The target was a carboxymuconolactone decarboxylase-like domain-containing protein from Bacteria.

Target sequence: MKYILKPLQEPFSELASAIFAKYPKGKDGYIIQLFRVFANSDRFLKGKGVVGLLDKESPLSIREREIVILRVTANLNCEYEWGVHVSAFSKAAELDDKQIAATRLSAPVVDCWTKRDQLLLKSVDDLCSNAQIQLPHYDTFQNTWNLEQQLEIFALCGNYHTVSFIANTTRLDPEDTSAKFPSN

Starting minibinder sequence: SRFDRDDPEFKELMKSVLKFIFGVDLGDDEELDKFMKKYGKMLSENFGEDDDVDYLLDIVDQI

Backbone model:
Amino acid sequence: MKYILKPLQEPFSELASAIFAKYPKGKDGYIIQLFRVFANSDRFLKGKGVVGLLDKESPLSIREREIVILRVTANLNCEYEWGVHVSAFSKAAELDDKQIAATRLSAPVVDCWTKRDQLLLKSVDDLCSNAQIQLPHYDTFQNTWNLEQQLEIFALCGNYHTVSFIANTTRLDPEDTSAKFPSN
Amino acid sequence: SRFDRDDPEFKELMKSVLKFIFGVDLGDDEELDKFMKKYGKMLSENFGEDDDVDYLLDIVDQI
Repeated sequence: MKYILKPLQEPFSELASAIFAKYPKGKDGYIIQLFRVFANSDRFLKGKGVVGLLDKESPLSIREREIVILRVTANLNCEYEWGVHVSAFSKAAELDDKQIAATRLSAPVVDCWTKRDQLLLKSVDDLCSNAQIQLPHYDTFQNTWNLEQQLEIFALCGNYHTVSFIANTTRLDPEDTSAKFPSN
Repeated sequence: SRFDRDDPEFKELMKSVLKFIFGVDLGDDEELDKFMKKYGKMLSENFGEDDDVDYLLDIVDQI
């Protein structure tokens, strides 16, 4: 017997139906594919993210979080999650179209980024490729982000690997309203 | 509340989240305020959830 992980359709389980009933909904009651994949597991659907993305007490700004998320998902070729985050959060993150495209198309050292942003992108690339931030820029990283910020950057990288594994393995197409990877 | 509901930047963020994650397209802050009142009432009356913004942000944290 083969167990195929995919976005569920109605009817949902009793638990998933109760949880989804609490979601804000438009006229058609649509639940995005990622939530419908999570519905295959009560524990996943009940779970919280690793960090509160919009929590005022977070040690990272929305900009820093979205740079990490967009870079991780771009590195892992996860168009689904990259697109949701571009659409929902890039304005609040104060990312312009050049910077958004650069998360997918460019190395960290390009002139649309500040030096601080470049260091963050380099650090994410190292974590994705080597599970370790490389010297010599690791010294600058330790001078730039405090201990809570460093842990949160690591946790974001890990969490969005997990989300990317799920979205990619289940072959989710981007949501119709979501941004798509830039062409080039 | 973890956020200031009257902050214009927060209202813009909430409209974007409602639109792109939940499919709720609201044209302005008046529509947002009406929607959030209705949503909060639904959560409180039907599920006993009294902190609508914090609950919504908990859902968003999964994405």

Every structure and outcome described here was computed, and none was measured at the bench.

### Round 1: isoleucine 59 to leucine

The starting design served as the first reference. Its Ile59, on the third helix, packed against the target's Tyr23 and Phe35. The edit to leucine kept the side chain nonpolar and about the same size, changing only where it branches.

The edit was predicted to be harmless, with no real gain or loss, and the reference stayed as it was. Leu59 still packed on the target's Tyr23 but no longer on Phe35. The likely reason for the small effect is that one nonpolar side chain replaced another of equal bulk.

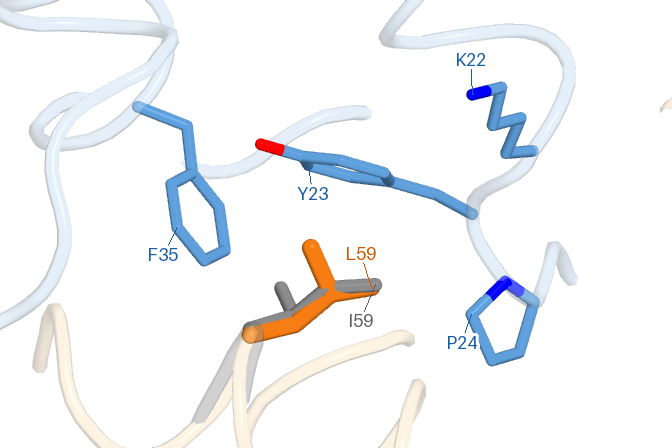
Isoleucine 59 to leucine beside the target's Lys22, Tyr23, Pro24 and Phe35, with the old side chain in gray, the new one in orange and the target's residues in blue. Dashes in these pictures mark polar contacts in a single prediction; some don't hold up in repeat predictions, and the text doesn't count them.

### Round 2: isoleucine 21 to phenylalanine

Ile21 sat on the binder's first helix and packed against the target's Phe35, Ala88 and Phe89. Phenylalanine is also nonpolar, but it is larger, flat and aromatic.

In silico, the variant underperformed the reference, which was retained. The model gave no trustworthy placement for Phe21, so its new contacts cannot be described. The added bulk may have been hard to fit among residues that already enclosed isoleucine.

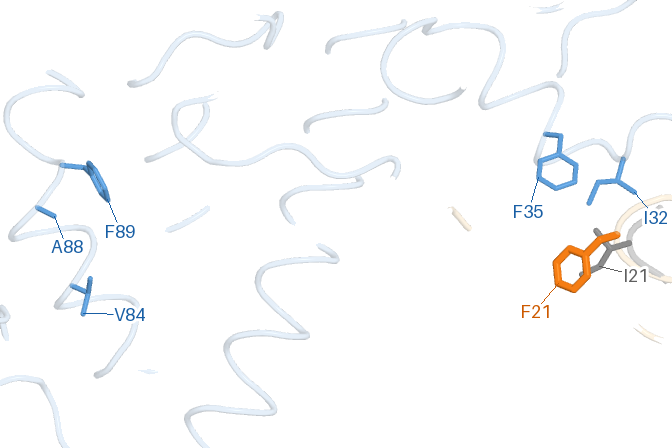
Isoleucine 21 to phenylalanine, with the target's Ile32, Phe35, Val84, Ala88 and Phe89.

### Round 3: phenylalanine 20 to leucine, isoleucine 63 to asparagine

Phe20, on the first helix, packed on the target's Ser87, Ala88 and Thr177. Ile63, the last residue of the binder, packed on the target's Ile32, Leu34 and Phe35, while its backbone hydrogen-bonded to His85 and Tyr160. The first edit replaced an aromatic ring with a smaller nonpolar group; the second put a polar amide where a nonpolar side chain had been.

Together they were predicted to be very harmful, and neither was kept. No reliable pose emerged for either new residue. Asparagine's polarity probably suited the nonpolar surroundings of position 63 poorly, but the pair does not show how much each edit cost.

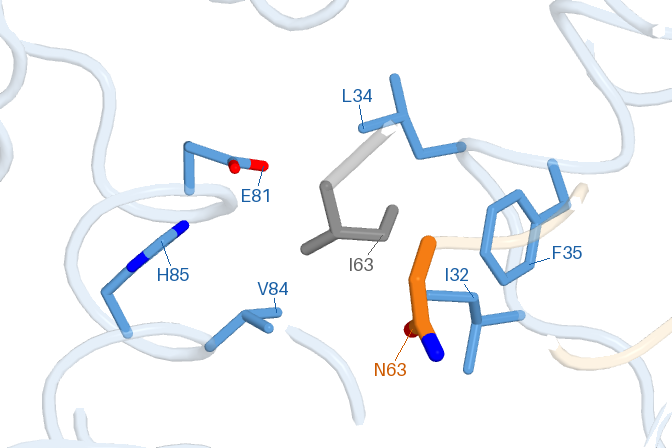
Isoleucine 63 to asparagine, laid onto the earlier design's pose, with the target's Ile32, Leu34, Phe35, Glu81, Val84 and His85.

### Round 4: glutamine 62 to asparagine, isoleucine 63 to histidine

The side chain of Gln62, near the end of the third helix, hydrogen-bonded to the backbone of the target's Leu45 and Gly47. Its neighbor Ile63 made the contacts described in round 3. Asparagine keeps glutamine's amide on a shorter side chain, whereas histidine brings a polar ring to position 63.

The double variant underperformed by a wide margin, so the reference did not change. Neither residue could be placed with confidence. A shorter reach at position 62 and more polarity at position 63 are both plausible causes, and this round cannot separate them.

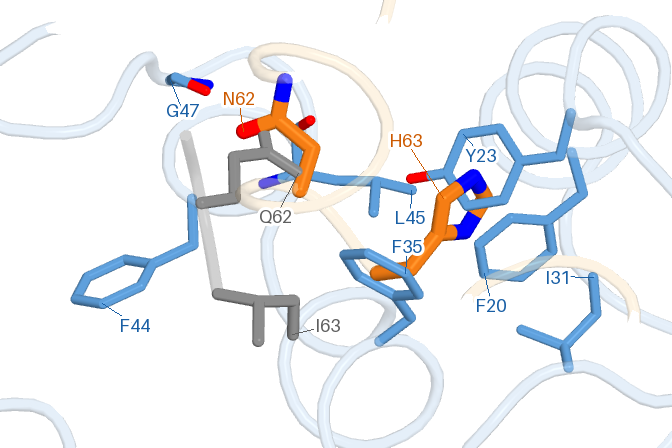
Isoleucine 63 to histidine and glutamine 62 to asparagine, laid onto the earlier design's pose, with the target's Phe20, Tyr23, Ile31, Phe35, Phe44, Leu45 and Gly47.

### Round 5: leucine 18 to lysine, isoleucine 59 to valine

Leu18, on the first helix, packed on the target's Pro24. Ile59 packed on the target's Tyr23 and Phe35. The edits put a positive charge at position 18 and trimmed the side chain at position 59.

This combination was predicted to be strongly harmful and was dropped. The modelled interface was too uncertain to assign contacts to Lys18 or Val59. Swapping a nonpolar side chain for a charged one beside a proline is the more drastic change of the two, though the blame remains unproven.

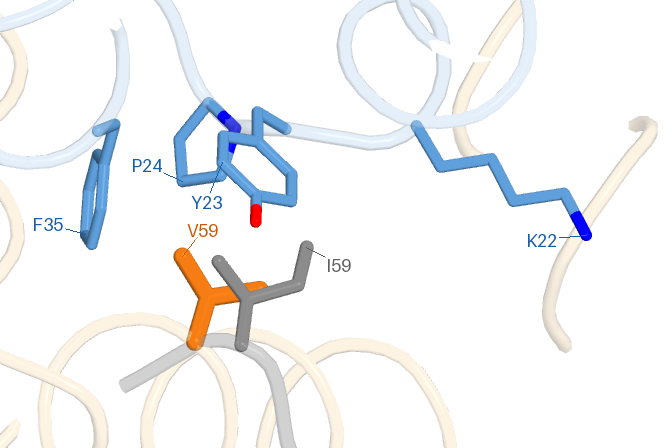
Isoleucine 59 to valine, with the target's Lys22, Tyr23, Pro24 and Phe35.

### Round 6: phenylalanine 3 to tryptophan, phenylalanine 20 to proline

Phe3, in the loop before the first helix, packed on the target's Leu54 and Lys56. Phe20 packed on Ser87, Ala88 and Thr177. One edit enlarged an aromatic side chain and gave it a polar NH group; the other replaced an aromatic ring with a compact proline.

The pair outperformed the reference in silico, and both edits were carried forward. The side chain of Trp3 hydrogen-bonded to the backbone of the target's Leu54 and packed on Lys56. Pro20 kept Ser87 and Ala88 but lost Thr177. Elsewhere, the binder's Asp7 gained a salt bridge with Lys56, while Ser16 lost its hydrogen bond to the backbone of Ser87. Tryptophan's ability to pack and hydrogen-bond at once may have helped, but the two edits were not tested apart.

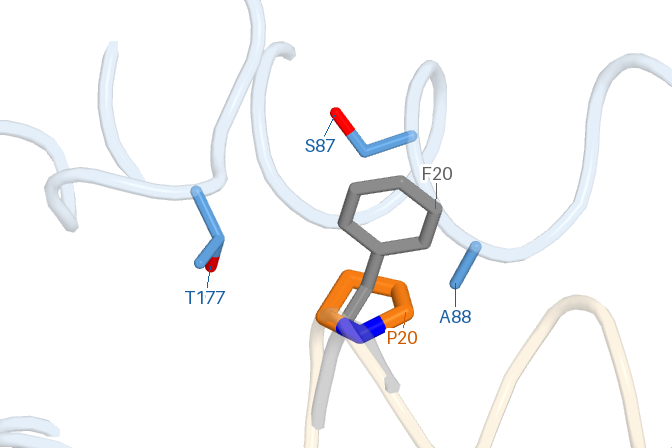
Phenylalanine 20 to proline, with the target's Ser87, Ala88 and Thr177.

### Round 7: aspartate 7 to tyrosine, isoleucine 21 to threonine

In the new reference, Asp7 formed a salt bridge with the target's Lys56, and Ile21 packed on Phe35 and Ala88. Tyrosine removed the negative charge at position 7, and threonine made position 21 smaller and more polar.

Far from helping, the pair was predicted to be severely harmful, and the reference was kept. Neither new side chain had a dependable modelled position. Loss of the charge pairing and loss of nonpolar surface could each have contributed.

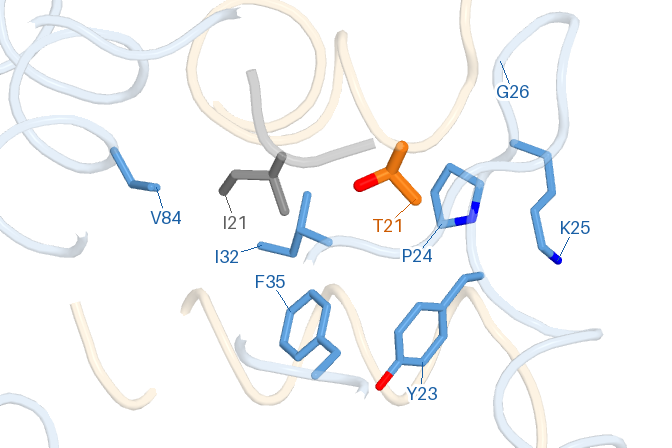
Isoleucine 21 to threonine, laid onto the earlier design's pose, with the target's Tyr23, Pro24, Lys25, Gly26, Ile32, Phe35 and Val84.

### Round 8: phenylalanine 47 to tyrosine, isoleucine 63 to glutamate

Phe47, on the second helix, packed on the target's Ala21 and Lys22. Ile63 packed on Ile32, Leu34, Phe35 and Phe89, with a backbone hydrogen bond to His85. Tyrosine adds only a hydroxyl to phenylalanine, but glutamate puts a negative charge at a largely nonpolar site.

The variant underperformed heavily, and both edits were discarded. The model could not settle where Tyr47 or Glu63 belonged. The charge at position 63 is the likelier problem, although this round alone cannot establish that.

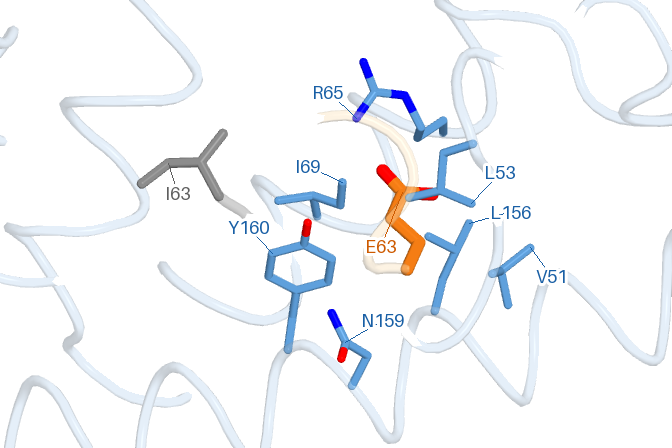
Isoleucine 63 to glutamate, laid onto the earlier design's pose, with the target's Val51, Leu53, Arg65, Ile69, Leu156, Asn159 and Tyr160.

### Round 9: methionine 42 to tyrosine, aspartate 61 to alanine

Met42, on the second helix, packed on the target's Lys22. Asp61, on the third, packed on Gly52. The edits introduced an aromatic ring with a hydroxyl at position 42 and removed a negative charge at position 61.

Together they were predicted to be helpful, and the design carrying both became the reference. The side chain of Tyr42 hydrogen-bonded to the backbone of the target's Ala21, while Ala61 packed on Gly52 and Leu54. There were losses too: Trp3's hydrogen bond to Leu54 and a salt bridge between the binder's Asp58 and the target's Lys48. The new polar contact and the small nonpolar side chain may both have contributed.

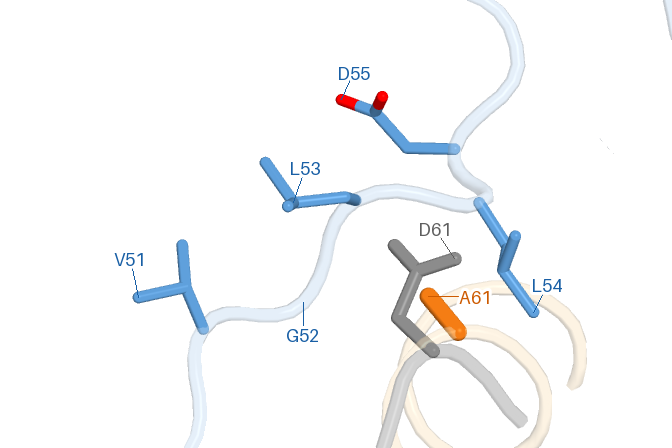
Aspartate 61 to alanine, with the target's Val51, Gly52, Leu53, Leu54 and Asp55.

### Round 10: phenylalanine 22 to valine, tyrosine 39 to valine

Phe22, on the first helix, packed on the target's Tyr23 and Pro24, and its backbone hydrogen-bonded to that of Gly26. Tyr39, on the second helix, packed on Pro24 and used its side chain to hydrogen-bond to the backbone of Lys22. Both edits swapped an aromatic side chain for a small aliphatic one.

In silico, the result was far below the reference, which remained in place. Neither valine was modelled with a credible pose. Valine cannot supply aromatic surface, nor can it replace the hydrogen bond made by the tyrosine side chain, and the harm probably reflects one or both losses.

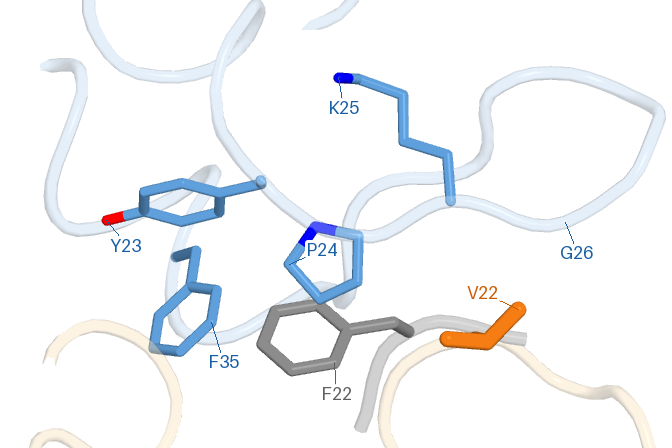
Phenylalanine 22 to valine, with the target's Tyr23, Pro24, Lys25, Gly26 and Phe35.

### Round 11: isoleucine 63 to valine

In the reference, Ile63 packed on the target's Ile32, Phe35, Val84 and Phe89, and its backbone hydrogen-bonded to His85. Valine is slightly smaller but still nonpolar.

The edit was predicted to be harmless, leaving the design level with the reference, which did not change. Val63 packed only on Phe35, while its backbone hydrogen-bonded to His85 and Tyr160. Those bonds do not depend on side-chain chemistry, which may be why the lost packing cost so little.

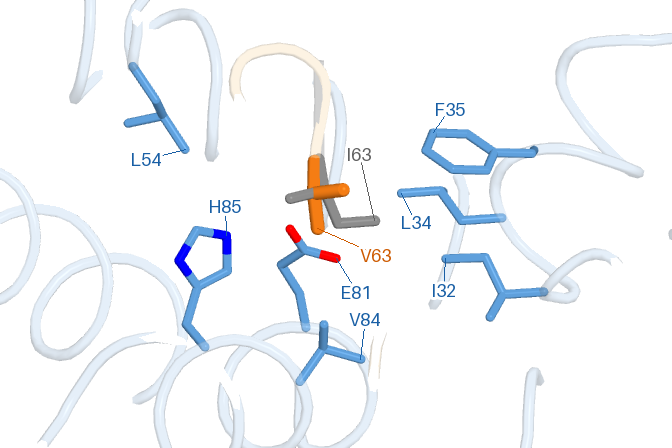
Isoleucine 63 to valine, with the target's Ile32, Leu34, Phe35, Leu54, Glu81, Val84 and His85.

### Round 12: tyrosine 39 to tryptophan

Tyr39 packed on the target's Pro24, and its side chain hydrogen-bonded to the backbone of Lys22. Tryptophan offers a larger aromatic surface and still has a polar NH group.

This single edit outperformed the reference in silico and was carried forward. Trp39 kept both contacts. Elsewhere, the binder's Arg2 gained a hydrogen bond to the backbone of the target's Leu60, and Ile63 gained a backbone bond to Tyr160 but lost its packing on Val84 and Phe89. Greater aromatic surface is a reasonable explanation, though the contacts at position 39 do not themselves reveal the gain.

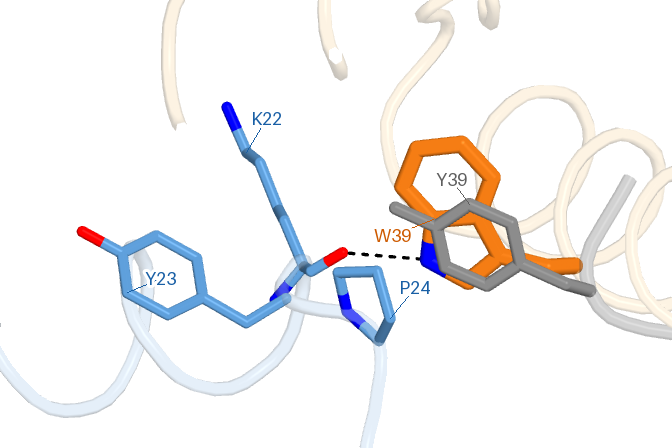
Tyrosine 39 to tryptophan, with the target's Lys22, Tyr23 and Pro24.

### Round 13: serine 16 to asparagine, phenylalanine 47 to tyrosine

The side chain of Ser16, on the first helix, hydrogen-bonded to the backbone of the target's Ala88. Phe47 packed on Ala21 and Lys22. Asparagine is larger than serine but also polar, and tyrosine retains the aromatic ring.

The two edits were jointly harmless by prediction, and the reference stood. Asn16 packed on Ala88 without the hydrogen bond, and Tyr47 kept only Lys22. Several contacts elsewhere were exchanged, including the loss of Arg2's bond to Leu60. Both substitutions were chemically mild, which fits the lack of a clear change.

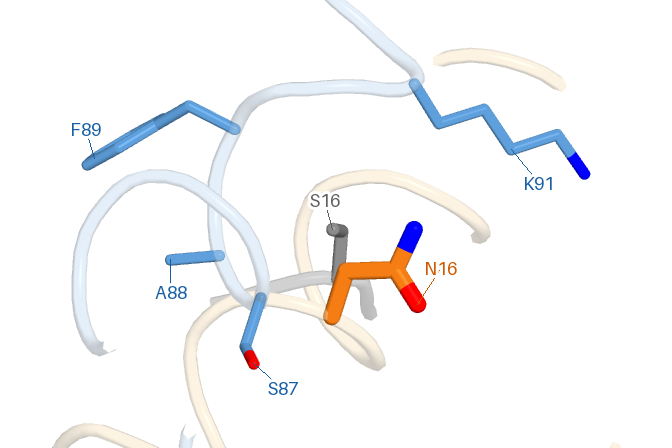
Serine 16 to asparagine, with the target's Ser87, Ala88, Phe89 and Lys91.

### Round 14: proline 20 to histidine, leucine 57 to phenylalanine

Pro20, introduced in round 6, packed on the target's Ser87 and Ala88. Leu57, on the third helix, packed on Leu54. Histidine brought a polar aromatic ring to position 20, and phenylalanine a larger nonpolar side chain to position 57.

The edits were predicted to be helpful as a pair, and both entered the reference. His20 packed on Ser87, Ala88 and Thr177, with side-chain hydrogen bonds to both the backbone and side chain of Thr177. Phe57 still packed on Leu54. Less favorably, the binder's Glu9 came close to the target's Glu94, which has the same charge. Histidine's new polar contacts offer a plausible reason for the gain, but phenylalanine's share is unknown.

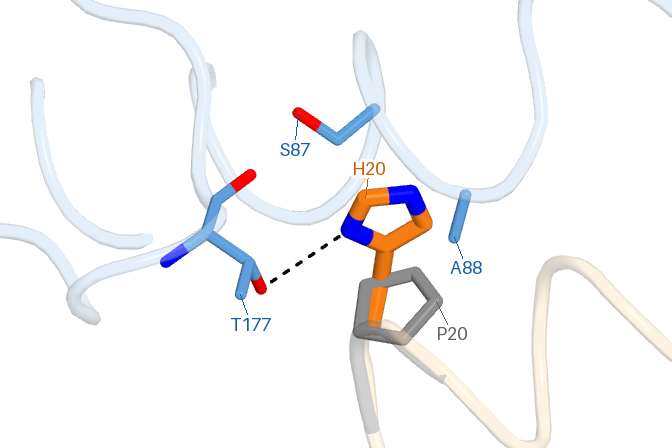
Proline 20 to histidine, with the target's Ser87, Ala88 and Thr177.

### Round 15: leucine 56 to arginine

Leu56, on the third helix, made only slight contact with the target's Pro24. Arginine is longer and positively charged.

Despite that modest starting contact, the edit was predicted to be extremely harmful, and leucine was retained. Arg56 found no lasting partner on the target. Trp3 also lost its packing on Leu54, and Tyr55 its packing on Lys22. A charge may be poorly tolerated at this position, but the contacts do not explain so large a drop.

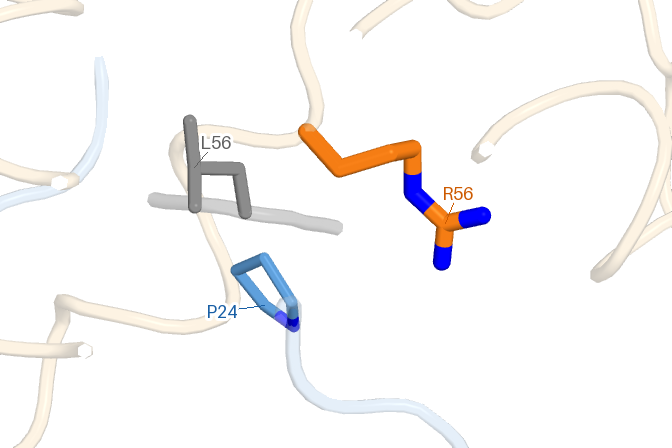
Leucine 56 to arginine, with the target's Pro24.

### Round 16: leucine 43 to isoleucine, phenylalanine 47 to arginine

Leu43 and Phe47, both on the second helix, packed on the target's Lys22. Isoleucine preserves the size and nonpolar character of leucine, whereas arginine replaces an aromatic ring with a positive charge.

The pair underperformed in silico, so the reference was unchanged. Ile43 still packed on Lys22, but Arg47 had little contact with it, and Tyr42 lost its hydrogen bond to the backbone of Ala21. Repulsion between Arg47 and the like-charged Lys22 is a likely contributor, though the edits were not separated.

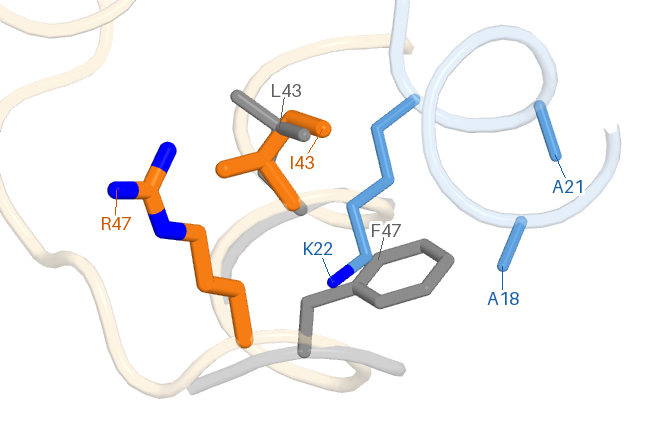
Phenylalanine 47 to arginine and leucine 43 to isoleucine, with the target's Ala18, Ala21 and Lys22.

### Round 17: phenylalanine 22 to histidine

Phe22 packed on the target's Tyr23 and Pro24. Histidine keeps an aromatic ring but makes it smaller and more polar.

By prediction the edit was harmful, and phenylalanine stayed in the reference. His22 still packed on Tyr23 and Pro24, so the loss was not one of contact partners at this position. Histidine's greater polarity may make that packing less favorable. Arg2's hydrogen bond to Leu60 and Trp3's packing on Leu54 also disappeared.

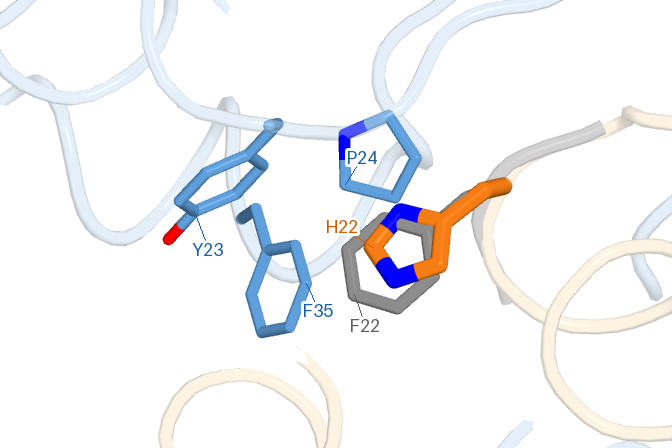
Phenylalanine 22 to histidine, with the target's Tyr23, Pro24 and Phe35.

### Round 18: leucine 18 to glutamate, phenylalanine 22 to lysine

Leu18 packed on the target's Pro24, and Phe22 on Tyr23 and Pro24. The edits placed a negative charge at position 18 and a positive one at position 22.

The double variant fell far short of the reference in silico, and neither edit was accepted. No firm placement was available for Glu18 or Lys22. Replacing two nonpolar side chains with charged ones probably weakened the predicted packing around Pro24, without showing which edit mattered more.

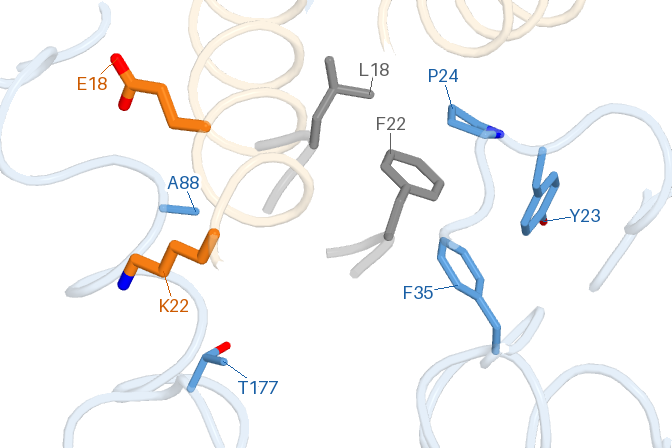
Phenylalanine 22 to lysine and leucine 18 to glutamate, laid onto the earlier design's pose, with the target's Tyr23, Pro24, Phe35, Ala88 and Thr177.

### The final design

The best design was the one from round 14, predicted to be far better than the start. It carried Trp3, His20, Trp39, Tyr42, Phe57 and Ala61.

Final binder sequence: SRWDRDDPEFKELMKSVLKHIFGVDLGDDEELDKFMKKWGKYLSENFGEDDDVDYLFDIVAQI

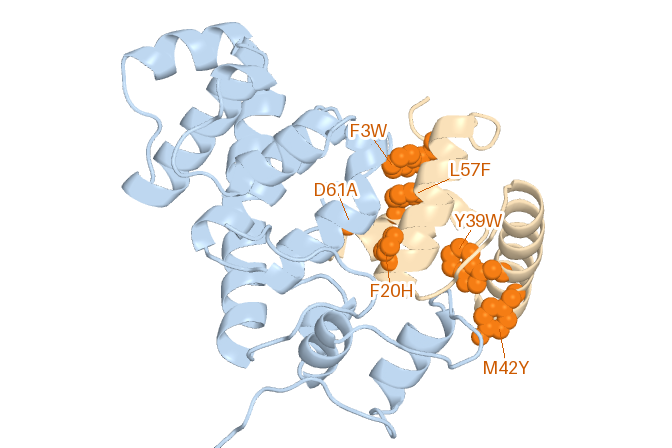
The whole final complex, with the target in pale blue, the binder in pale orange and the side chains that differ from the start shown as orange spheres.

### What this target wants from a binder

The predictions favor a nonpolar, largely aromatic surface around the target's Tyr23 and Pro24. Phenylalanine suits binder position 22: histidine was harmful there on its own, and valine and lysine failed in pairs. Position 39 favors tryptophan, which packs on Pro24 while hydrogen-bonding to the backbone of Lys22. Leucine is the safer choice at position 18, since both charged replacements failed, though always alongside another edit. Leucine is also favored at position 56, where arginine alone was very harmful.

Near the target's Phe35, position 21 favors isoleucine. Phenylalanine was harmful there, and threonine failed in a pair. Position 63 accepts isoleucine or valine, whose backbone can bond to His85 and Tyr160; asparagine, histidine and glutamate all appeared in failed pairs. Position 59 accepts isoleucine or leucine, while valine's effect remains unresolved.

Polar groups are favored where they meet a partner. His20 reaches Thr177, Tyr42 reaches the backbone of Ala21, and Glu12 forms a salt bridge with Lys91. Tryptophan at position 3, phenylalanine at 57 and alanine at 61 belong to successful combinations, but their separate contributions are unknown. At position 47, beside Lys22, an aromatic side chain looks preferable to arginine, with the same caution about paired edits.

Overall, the predictions advise against placing charge in the nonpolar patches, enlarging position 21, or giving up aromatic surface at positions 22 and 39.